The target is a STAS domain-containing protein from the bacterium Bdellovibrio, and the sequence shown may be just one domain of it. The site combines exposed strands with neighboring loops, and the binder is a nanobody.

Target sequence: MSVKVDHVILKDQNLARVSLAGLLENDEKALTELAIPAALDLHLHLEQLRGINSLGVRAFVNWSSKLKNPKIMIHDAPKAFVDQINMVDGFLPPQTRMRSFFVPYYSEATGEETQVQFTIGINFYLYEGQWKFSFPEVHDSRGNLMSVDIQPERYFRFLNKMK

Starting nanobody: QVQLVESGGGSVQAGGSLRLSCAASGYTASTYASGWFRQAPGKEREGVAALYPKAGKTYYADSVKGRFTVSLDNAKNTVYLQMNSLKPEDTALYYCAALLRSSGGSRTGIAKLYWGQGTQVTVSA

Predicted structure:
């Protein structure tokens, strides 16, 4: 099932919003056919992106490497997307910044999993040139405190590419 | 439908006090973490205070400790931020947010912040 791509131009905000949903695979044409003016800031919304395979990585890089938009802002990147940023040099253009992304949490008591939104200035922020993090407390359906289900030194490494 | 409505902002001289309210609807405020955030012009939005009702814990940014108090009124489903000894550097747009699970207010497997529209606080010297 191909990725669903939607966009809207928000003239009042001088930006274009692009949303990706589903599985990103051999979908370069769907991305390149977007009529996004290069003068606008580009906001990429990824909450509904379920996955990205090796063909999807190639398609995304081919599209994103040609973007001339003055600022690119990523919203709600899932773990699958964050992993690609960490693994693939040049996955994102240099004018890209992260507004928010998901961090998986896990309950050892119940086995429940929750994707927790981390937001710039709240859960991650620059202090004296270094990224600092604030991990919210999240409880499972039974009231047990959940644990972060990633290695922070590895998962957050991508932020160093963004300043 | 989840909705958070801030009120109580305004202008005050340094040393004064304001109480902000965040009226919540579409969810039970005693179930989920809530917080107050602020954004001054040209700066990133930052956390001010957080309330974790299940744990019975509160947290404050170093810059506001001892001056600000976050609280919850269960009967009114409303989160408050009492701001005392205000300083000009407290001038900002203040937002309430709640960390909710799932779609339509709560869904198993996703937790994200739901935001109010903000209320302006201006502190003059």
């Amino acid at each position: 099932m191909s990725v669903k791509v939607d966009h809207v131009i928000l003239k009042d905000q001088n930006l274009a919003r692009v949303s990706l949903a589903g599985l990103l695979e051999n979908d370069e044409k769907a991305l390149t056919e977007l009529a996004i003016p290069a003068a606008l800031d580009l906001h990429l919304h990824l909450e509904q992106l379920r996955g990205i395979n090796s063909l999807g990585v190639r398609a995304f890089v081919n599209w994103s490497s040609k973007l001339k938009n003055p600022k690119i802002m990523i919203h709600d990147a899932p773990k699958a997307f964050v992993d690609q940023i960490n693994m693939v040099d040049g996955f994102l253009p240099p004018q890209t910044r992260m507004r928010s992304f998901f961090v998986p949490y896990y309950s050892e008591a119940t086995g429940e999993e929750t994707q927790v939104q981390f937001t710039i200035g709240i859960n991650f922020y620059l202090y004296e040139g270094q990224w600092k993090f604030s991990f919210p407390e999240v409880h499972d359906s039974r009231g047990n405190l959940m644990s972060v289900d990633i290695q922070p030194e590895r998962y957050f490494r991508f932020l160093n590419k963004m300043k | 439908q989840v909705q958070l409505v801030e009120s109580g902002g305004g202008s005050v001289q340094a040393g004064g006090s304001l109480r902000l309210s965040c009226a919540a609807s579409g969810y039970t405020a005693s179930t989920y973490a809530s917080g107050w955030f602020r954004q001054a012009p040209g700066k990133e939005r930052e956390g001010v205070a957080a309330l974790y009702p299940k744990a019975g814990k509160t947290y404050y940014a170093d810059s506001v400790k001892g001056r600000f108090t976050v609280s919850l009124d269960n009967a009114k489903n409303t989160v408050y931020l009492q701001m005392n000894s205000l300083k000009p550097e407290d001038t900002a747009l203040y937002y309430c947010a709640a960390l909710l699970r799932s779609s339509g207010g709560s869904r198993t497997g996703i937790a994200k912040l739901y935001w109010g529209q903000g209320t302006q606080v201006t502190v003059s010297a």

Residues are numbered sequentially along each chain, not by an antibody scheme. All structures here are modeled, and all effects on binding are estimates that no experiment has tested.

At the start, G109, A111 and L113 in the nanobody's CDR3 form backbone hydrogen bonds with a target strand at Q115 and Q117. CDR2 faces target E137, while framework residues F37 and W115 rest against target I122. Each round changes the best design so far, called the parent.

In the A111I variant, predicted recognition of the target is poorer than in the parent. Isoleucine keeps alanine's backbone bonds to target Q115 and Q117 and its contact with V116, and also reaches T114. Binder G109 gains a hydrogen bond to T114 too. These added contacts do not explain the decline.

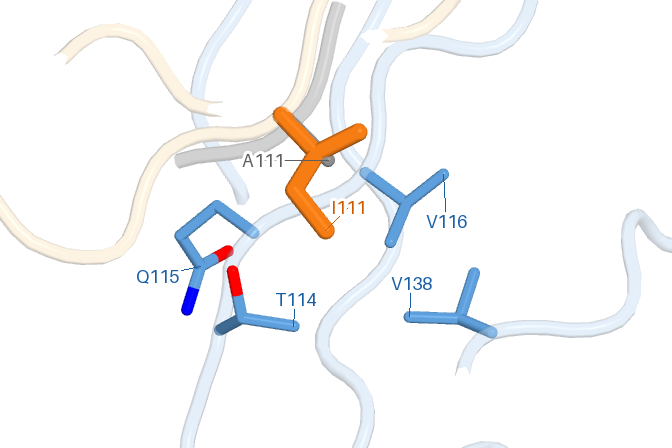
A111I beside target T114, Q115, V116 and V138, with the old side chain gray, the new one orange and target residues blue. Each close-up shows one of several predicted models, with close polar atoms joined by dashes; the text goes by what most predictions agree on, which may be fewer bonds.

If L99S were made, binding would probably be severely compromised. In the parent, this CDR3 leucine lies against target P136; with serine, the model finds no reliable binding arrangement. A small polar side chain is presumably a poor partner for the nonpolar proline ring.

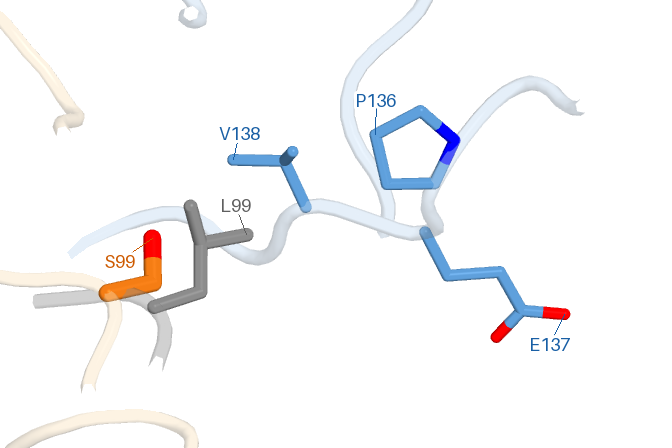
L99S with target P136, E137 and V138.

The model suggests that Y52L/L113F leaves affinity lower than before. Leucine at 52 in CDR2 still touches target E137, as tyrosine does. Phenylalanine at 113 keeps the backbone bond to target Q117 and adds contact with I122. The contacts offer no clear cause, and neither change can be singled out.

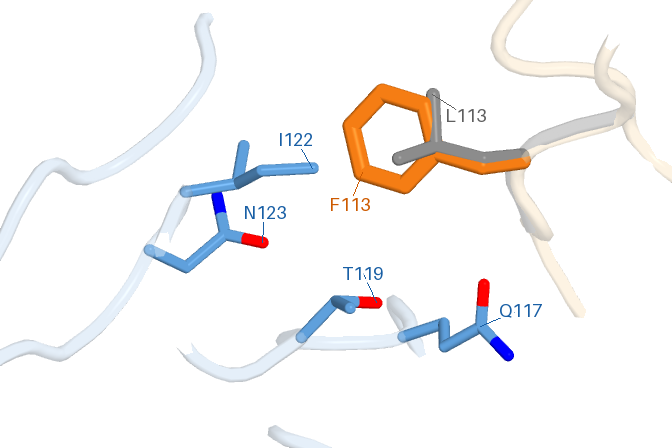
L113F with target Q117, T119, I122 and N123.

Predicted affinity after A111W is reduced. Tryptophan preserves the strand pairing and spreads beyond target V116 to T114 and V138. The model accommodates the large ring, but touching more of the target does not by itself make a better design.

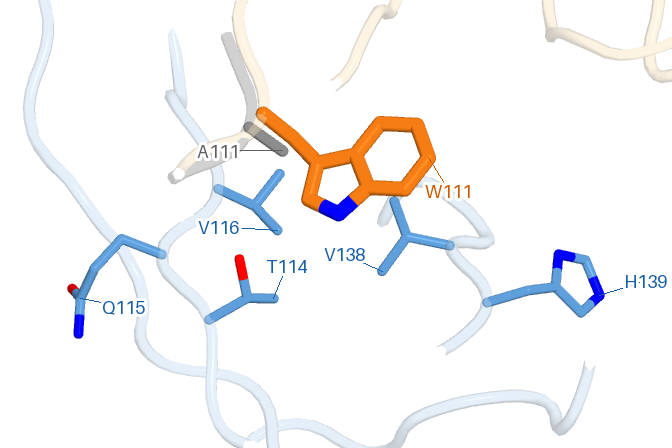
A111W with target T114, Q115, V116, V138 and H139.

In the K57Q/L113F variant, modeled recognition is weaker than in the parent. Neutral glutamine at 57 in CDR2 gives up lysine's salt bridge to target E137, while F113 again reaches target I122. Losing the charge pair may matter, but L113F appears in both weakened double variants and could share the cost.

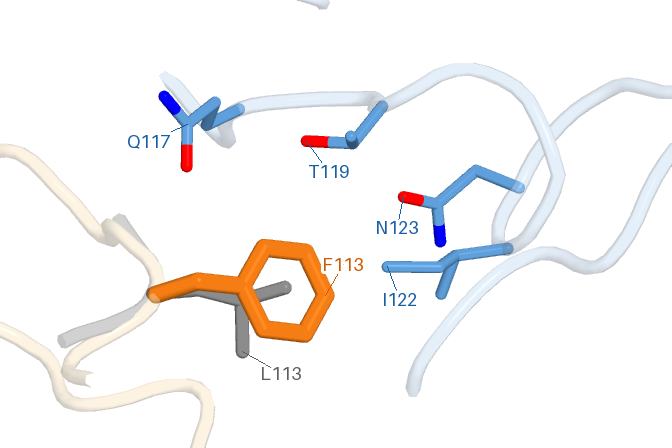
L113F, here accompanying K57Q, with target Q117, T119, I122 and N123.

With Y52R/R101H, binding would probably be badly impaired. Arginine at 52 adds a salt bridge to target E137. Histidine at 101 in CDR3 keeps the hydrogen bond to the backbone of target H139 but touches V138 instead of D140. Binder L99 also loses target P136, which may contribute, though we cannot assign that to either change.

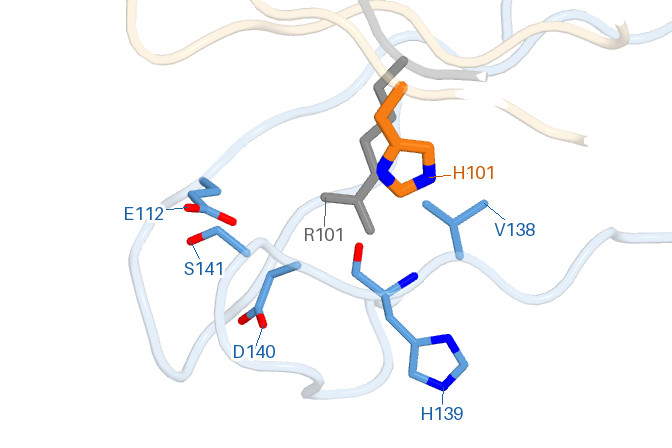
R101H with target E112, V138, H139, D140 and S141.

The model suggests that I110A leaves affinity far lower. Alanine at this CDR3 position still touches target F102 and adds Q115, but neighboring G109 loses its backbone pairing with Q115. The larger isoleucine plausibly helps hold this stretch of the loop against the strand.

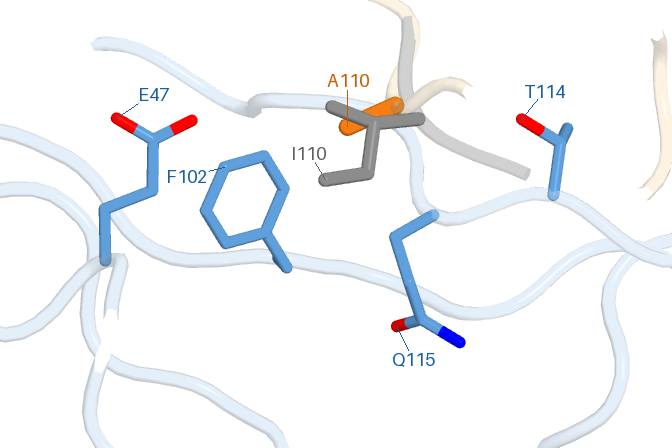
I110A with target E47, F102, T114 and Q115.

Computed affinity after L113H is essentially unchanged. Histidine retains leucine's backbone bond to target Q117 and adds another hydrogen bond to that residue. An exposed hydrogen bond often gains little because it replaces bonds to water. The parent stays as it is.

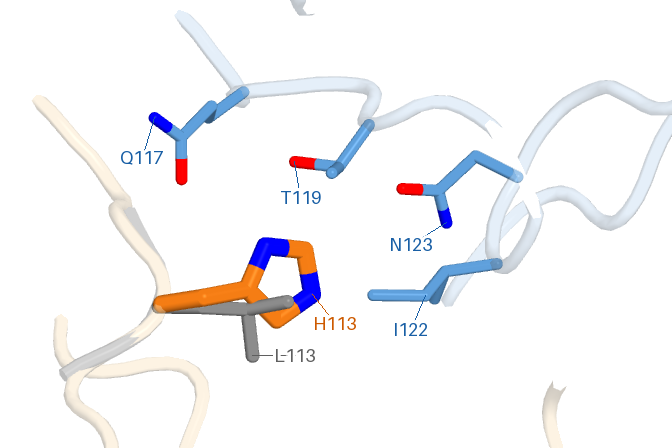
L113H with target Q117, T119, I122 and N123.

In the S106G variant, predicted recognition about equals that of the parent. Neither serine nor glycine at this CDR3 position makes a lasting contact with the target. Glycine allows more backbone conformations, but that brings no evident benefit here, and the change is not kept.

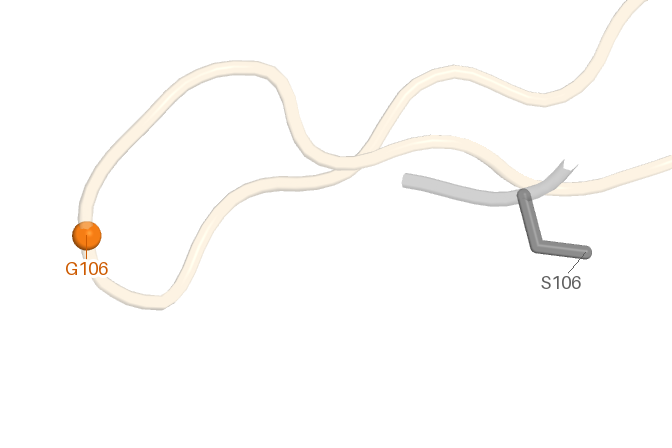
S106G, with the old binder overlaid on the new pose and no target residue near enough to draw.

If S106G/A111I were made, binding would probably be greatly improved. G106 still makes no steady contact, but the nanobody shifts on the target. I111 keeps its backbone bonds and now contacts target T114, V116 and V138, while Y32 in CDR1 settles against target P136, E137 and V138. The shift costs binder I110 its contact with target F102, K112 its salt bridge to target E47, and W115 its contact with target I122.

Neither change helps alone, so the benefit belongs to the pair. Perhaps glycine frees the loop to seat the branched isoleucine against the target's valines. This double variant becomes the parent.

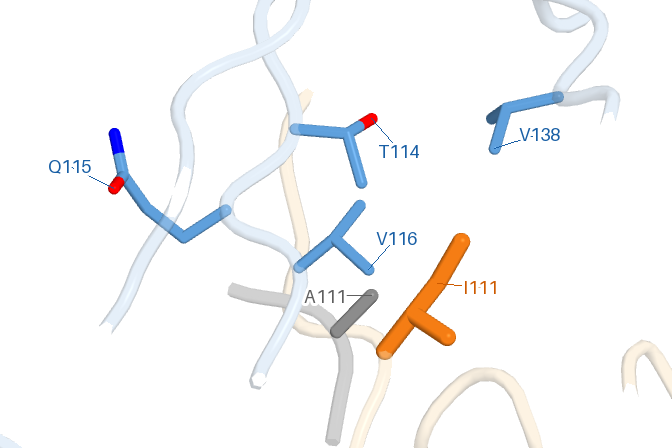
A111I, here accompanying S106G, with target T114, Q115, V116 and V138.

The model suggests that G109L/L113T leaves affinity much lower than before. Leucine at 109 keeps the pairing with target Q115 and adds a backbone bond to T114. Threonine at 113 still bonds to target Q117 but lacks the contacts with T119 and I122 that leucine makes in this parent. The nanobody shifts again, and its Y32 leaves the target loop. Lost nonpolar contact or a less flexible backbone at 109 could be responsible.

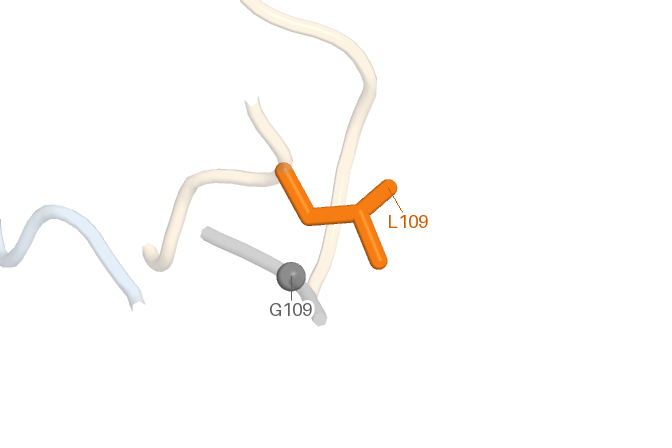
G109L, with no target residue near enough to draw.

Predicted affinity after Y52R is sharply reduced. In this parent, the tyrosine lies against target I122 and S134 and hydrogen-bonds to the backbone of I122. Arginine retains only the S134 contact, and binder R107 and T108 lose their contacts with target E112 and E113. Tyrosine's flat ring and hydroxyl seem to suit this partly nonpolar surface better than a flexible, charged chain.

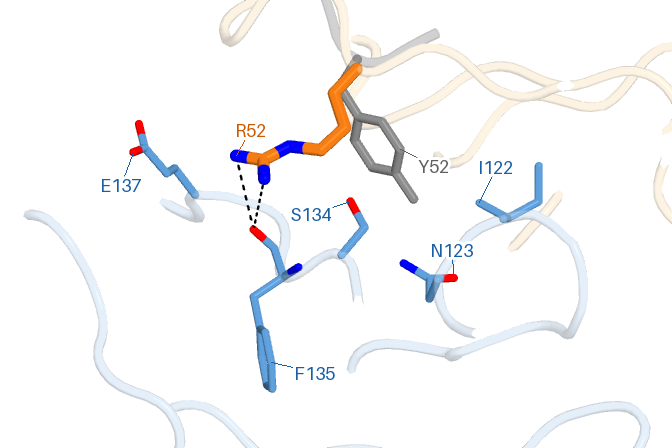
Y52R with target I122, N123, S134, F135 and E137.

In the Y32F variant, modeled recognition is far poorer than in the parent. Only a hydroxyl is removed, yet the ring no longer rests on target P136, E137 and V138. Contacts gained elsewhere, including binder Y52 with target P136, do not compensate. The hydroxyl may help position the ring, although no hydrogen bond from it to the target is evident.

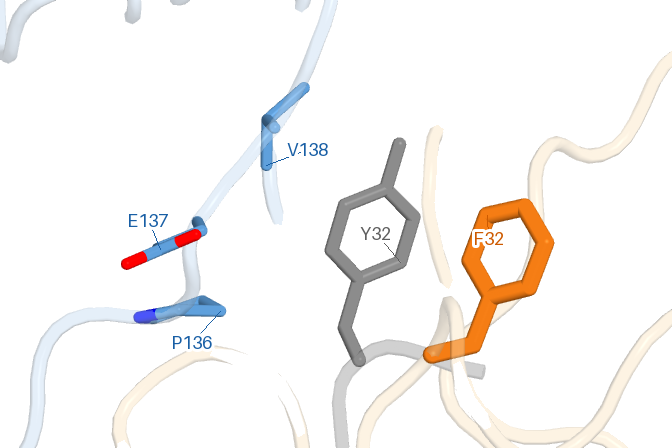
Y32F with target P136, E137 and V138.

With K112L, binding would probably be heavily compromised. The binder's lysine lies along target Q117, and with leucine no dependable complex emerges. This parent already lacks the salt bridge to target E47, so that cannot be the explanation. A long, unbranched chain with a charged tip may fit beside the polar glutamine better than leucine does.

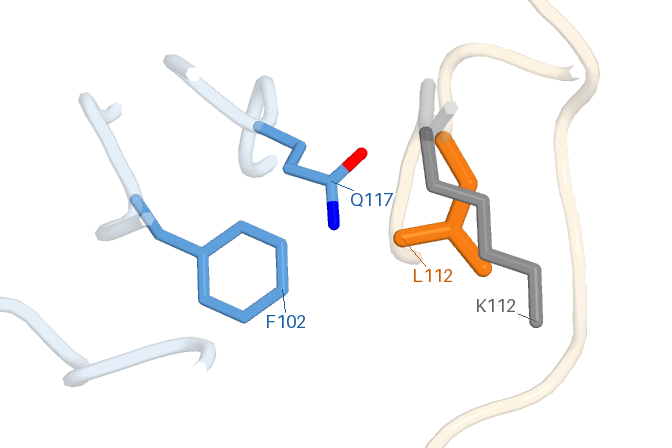
K112L with target F102 and Q117.

The model suggests that A55Q leaves affinity higher than before. Alanine at this CDR2 position has no stable contact, whereas glutamine reaches far enough to hydrogen-bond to the backbone of target F135. Nearby, binder Y52 gains hydrogen bonds to target N123 and the backbone of S134, plus contact with P136. The gain probably reflects CDR2 seating better as a whole, and A55Q joins the parent.

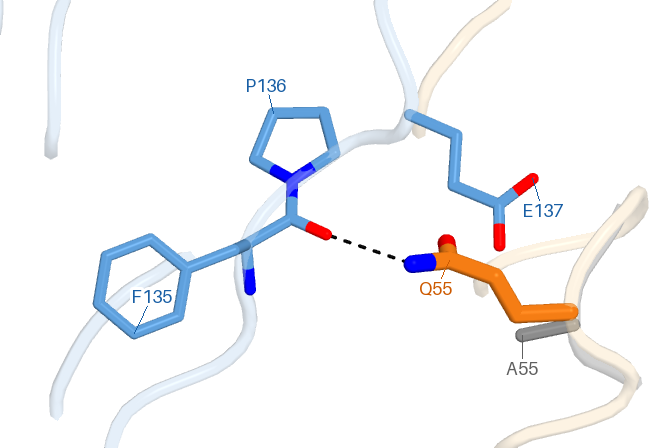
A55Q with target F135, P136 and E137.

Computed affinity after R107G is about the same. The CDR3 arginine only grazes target E112 and E113, and glycine brushes the same residues and T114. A positive charge near these glutamates apparently adds little without a steady salt bridge. The parent keeps its arginine.

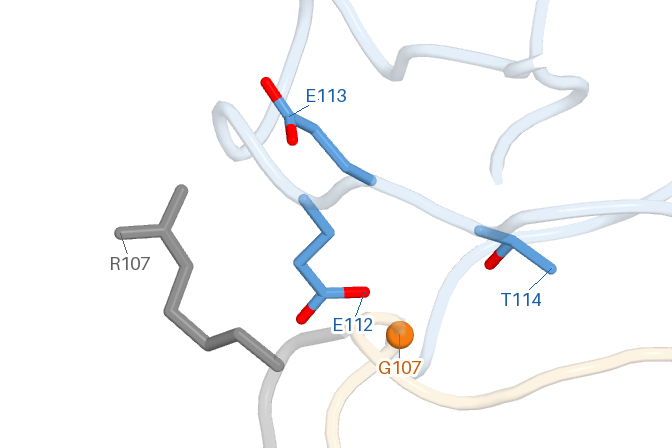
R107G with target E112, E113 and T114, the old binder overlaid on the new pose.

In the A33P variant, predicted recognition is improved over the parent. Alanine in CDR1 makes only glancing contact with target I122, whereas proline sits against target P136. Neighboring Y32 gives up its contacts with target P136 and V138. Proline may help by supplying a compact nonpolar surface and stiffening the loop, and the change is kept.

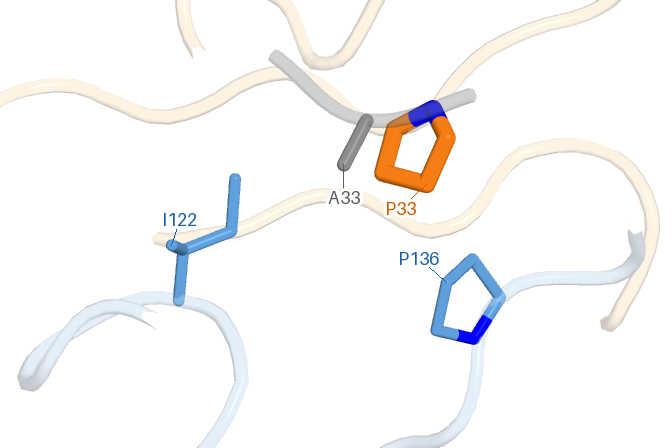
A33P with target I122 and P136.

The best design overall carries A33P/A55Q/S106G/A111I. It is predicted to bind far better than the starting nanobody, and its interface is modeled with confidence.

Final nanobody: QVQLVESGGGSVQAGGSLRLSCAASGYTASTYPSGWFRQAPGKEREGVAALYPKQGKTYYADSVKGRFTVSLDNAKNTVYLQMNSLKPEDTALYYCAALLRSSGGGRTGIIKLYWGQGTQVTVSA

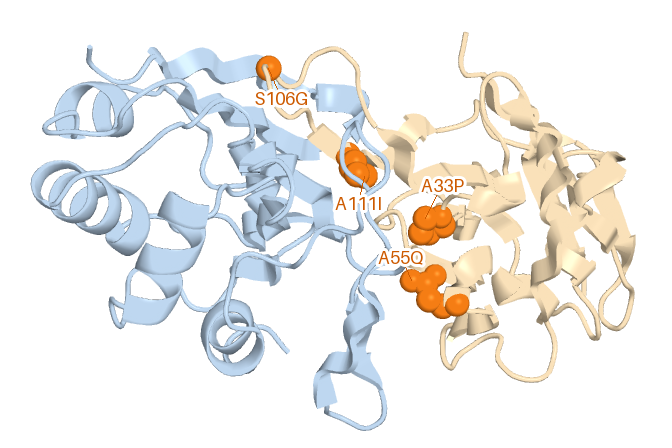
The final complex, with the target pale blue, the binder pale orange and the side chains that differ from the start as orange spheres.

The predictions favor a binder whose CDR3 pairs with the target strand at Q115 and Q117, through the backbone of binder positions 109, 111 and 113. Isoleucine at 111 suits target V116 and V138, but it helps only alongside glycine at 106. Lysine at 112 lies along target Q117, and leucine at 113 covers target T119 and I122.

Around target P136, the predictions favor nonpolar contact from binder L99 and P33. In CDR2 they favor tyrosine at 52, which both packs and hydrogen-bonds around target I122, N123 and S134, and glutamine at 55, which reaches the backbone of target F135. Binder Y32 and I110 are worth keeping, although their main evidence comes from earlier parents, while position 107 tolerates losing its side chain.

The changes to avoid, on these predictions, are a small polar residue at 99, alanine at 110, leucine at 112, arginine at 52, phenylalanine at 32, and added bulk at 111 on its own. An extra contact or charge pair is not enough: the favored side chains work together to hold both the target's strand and the loop around P136.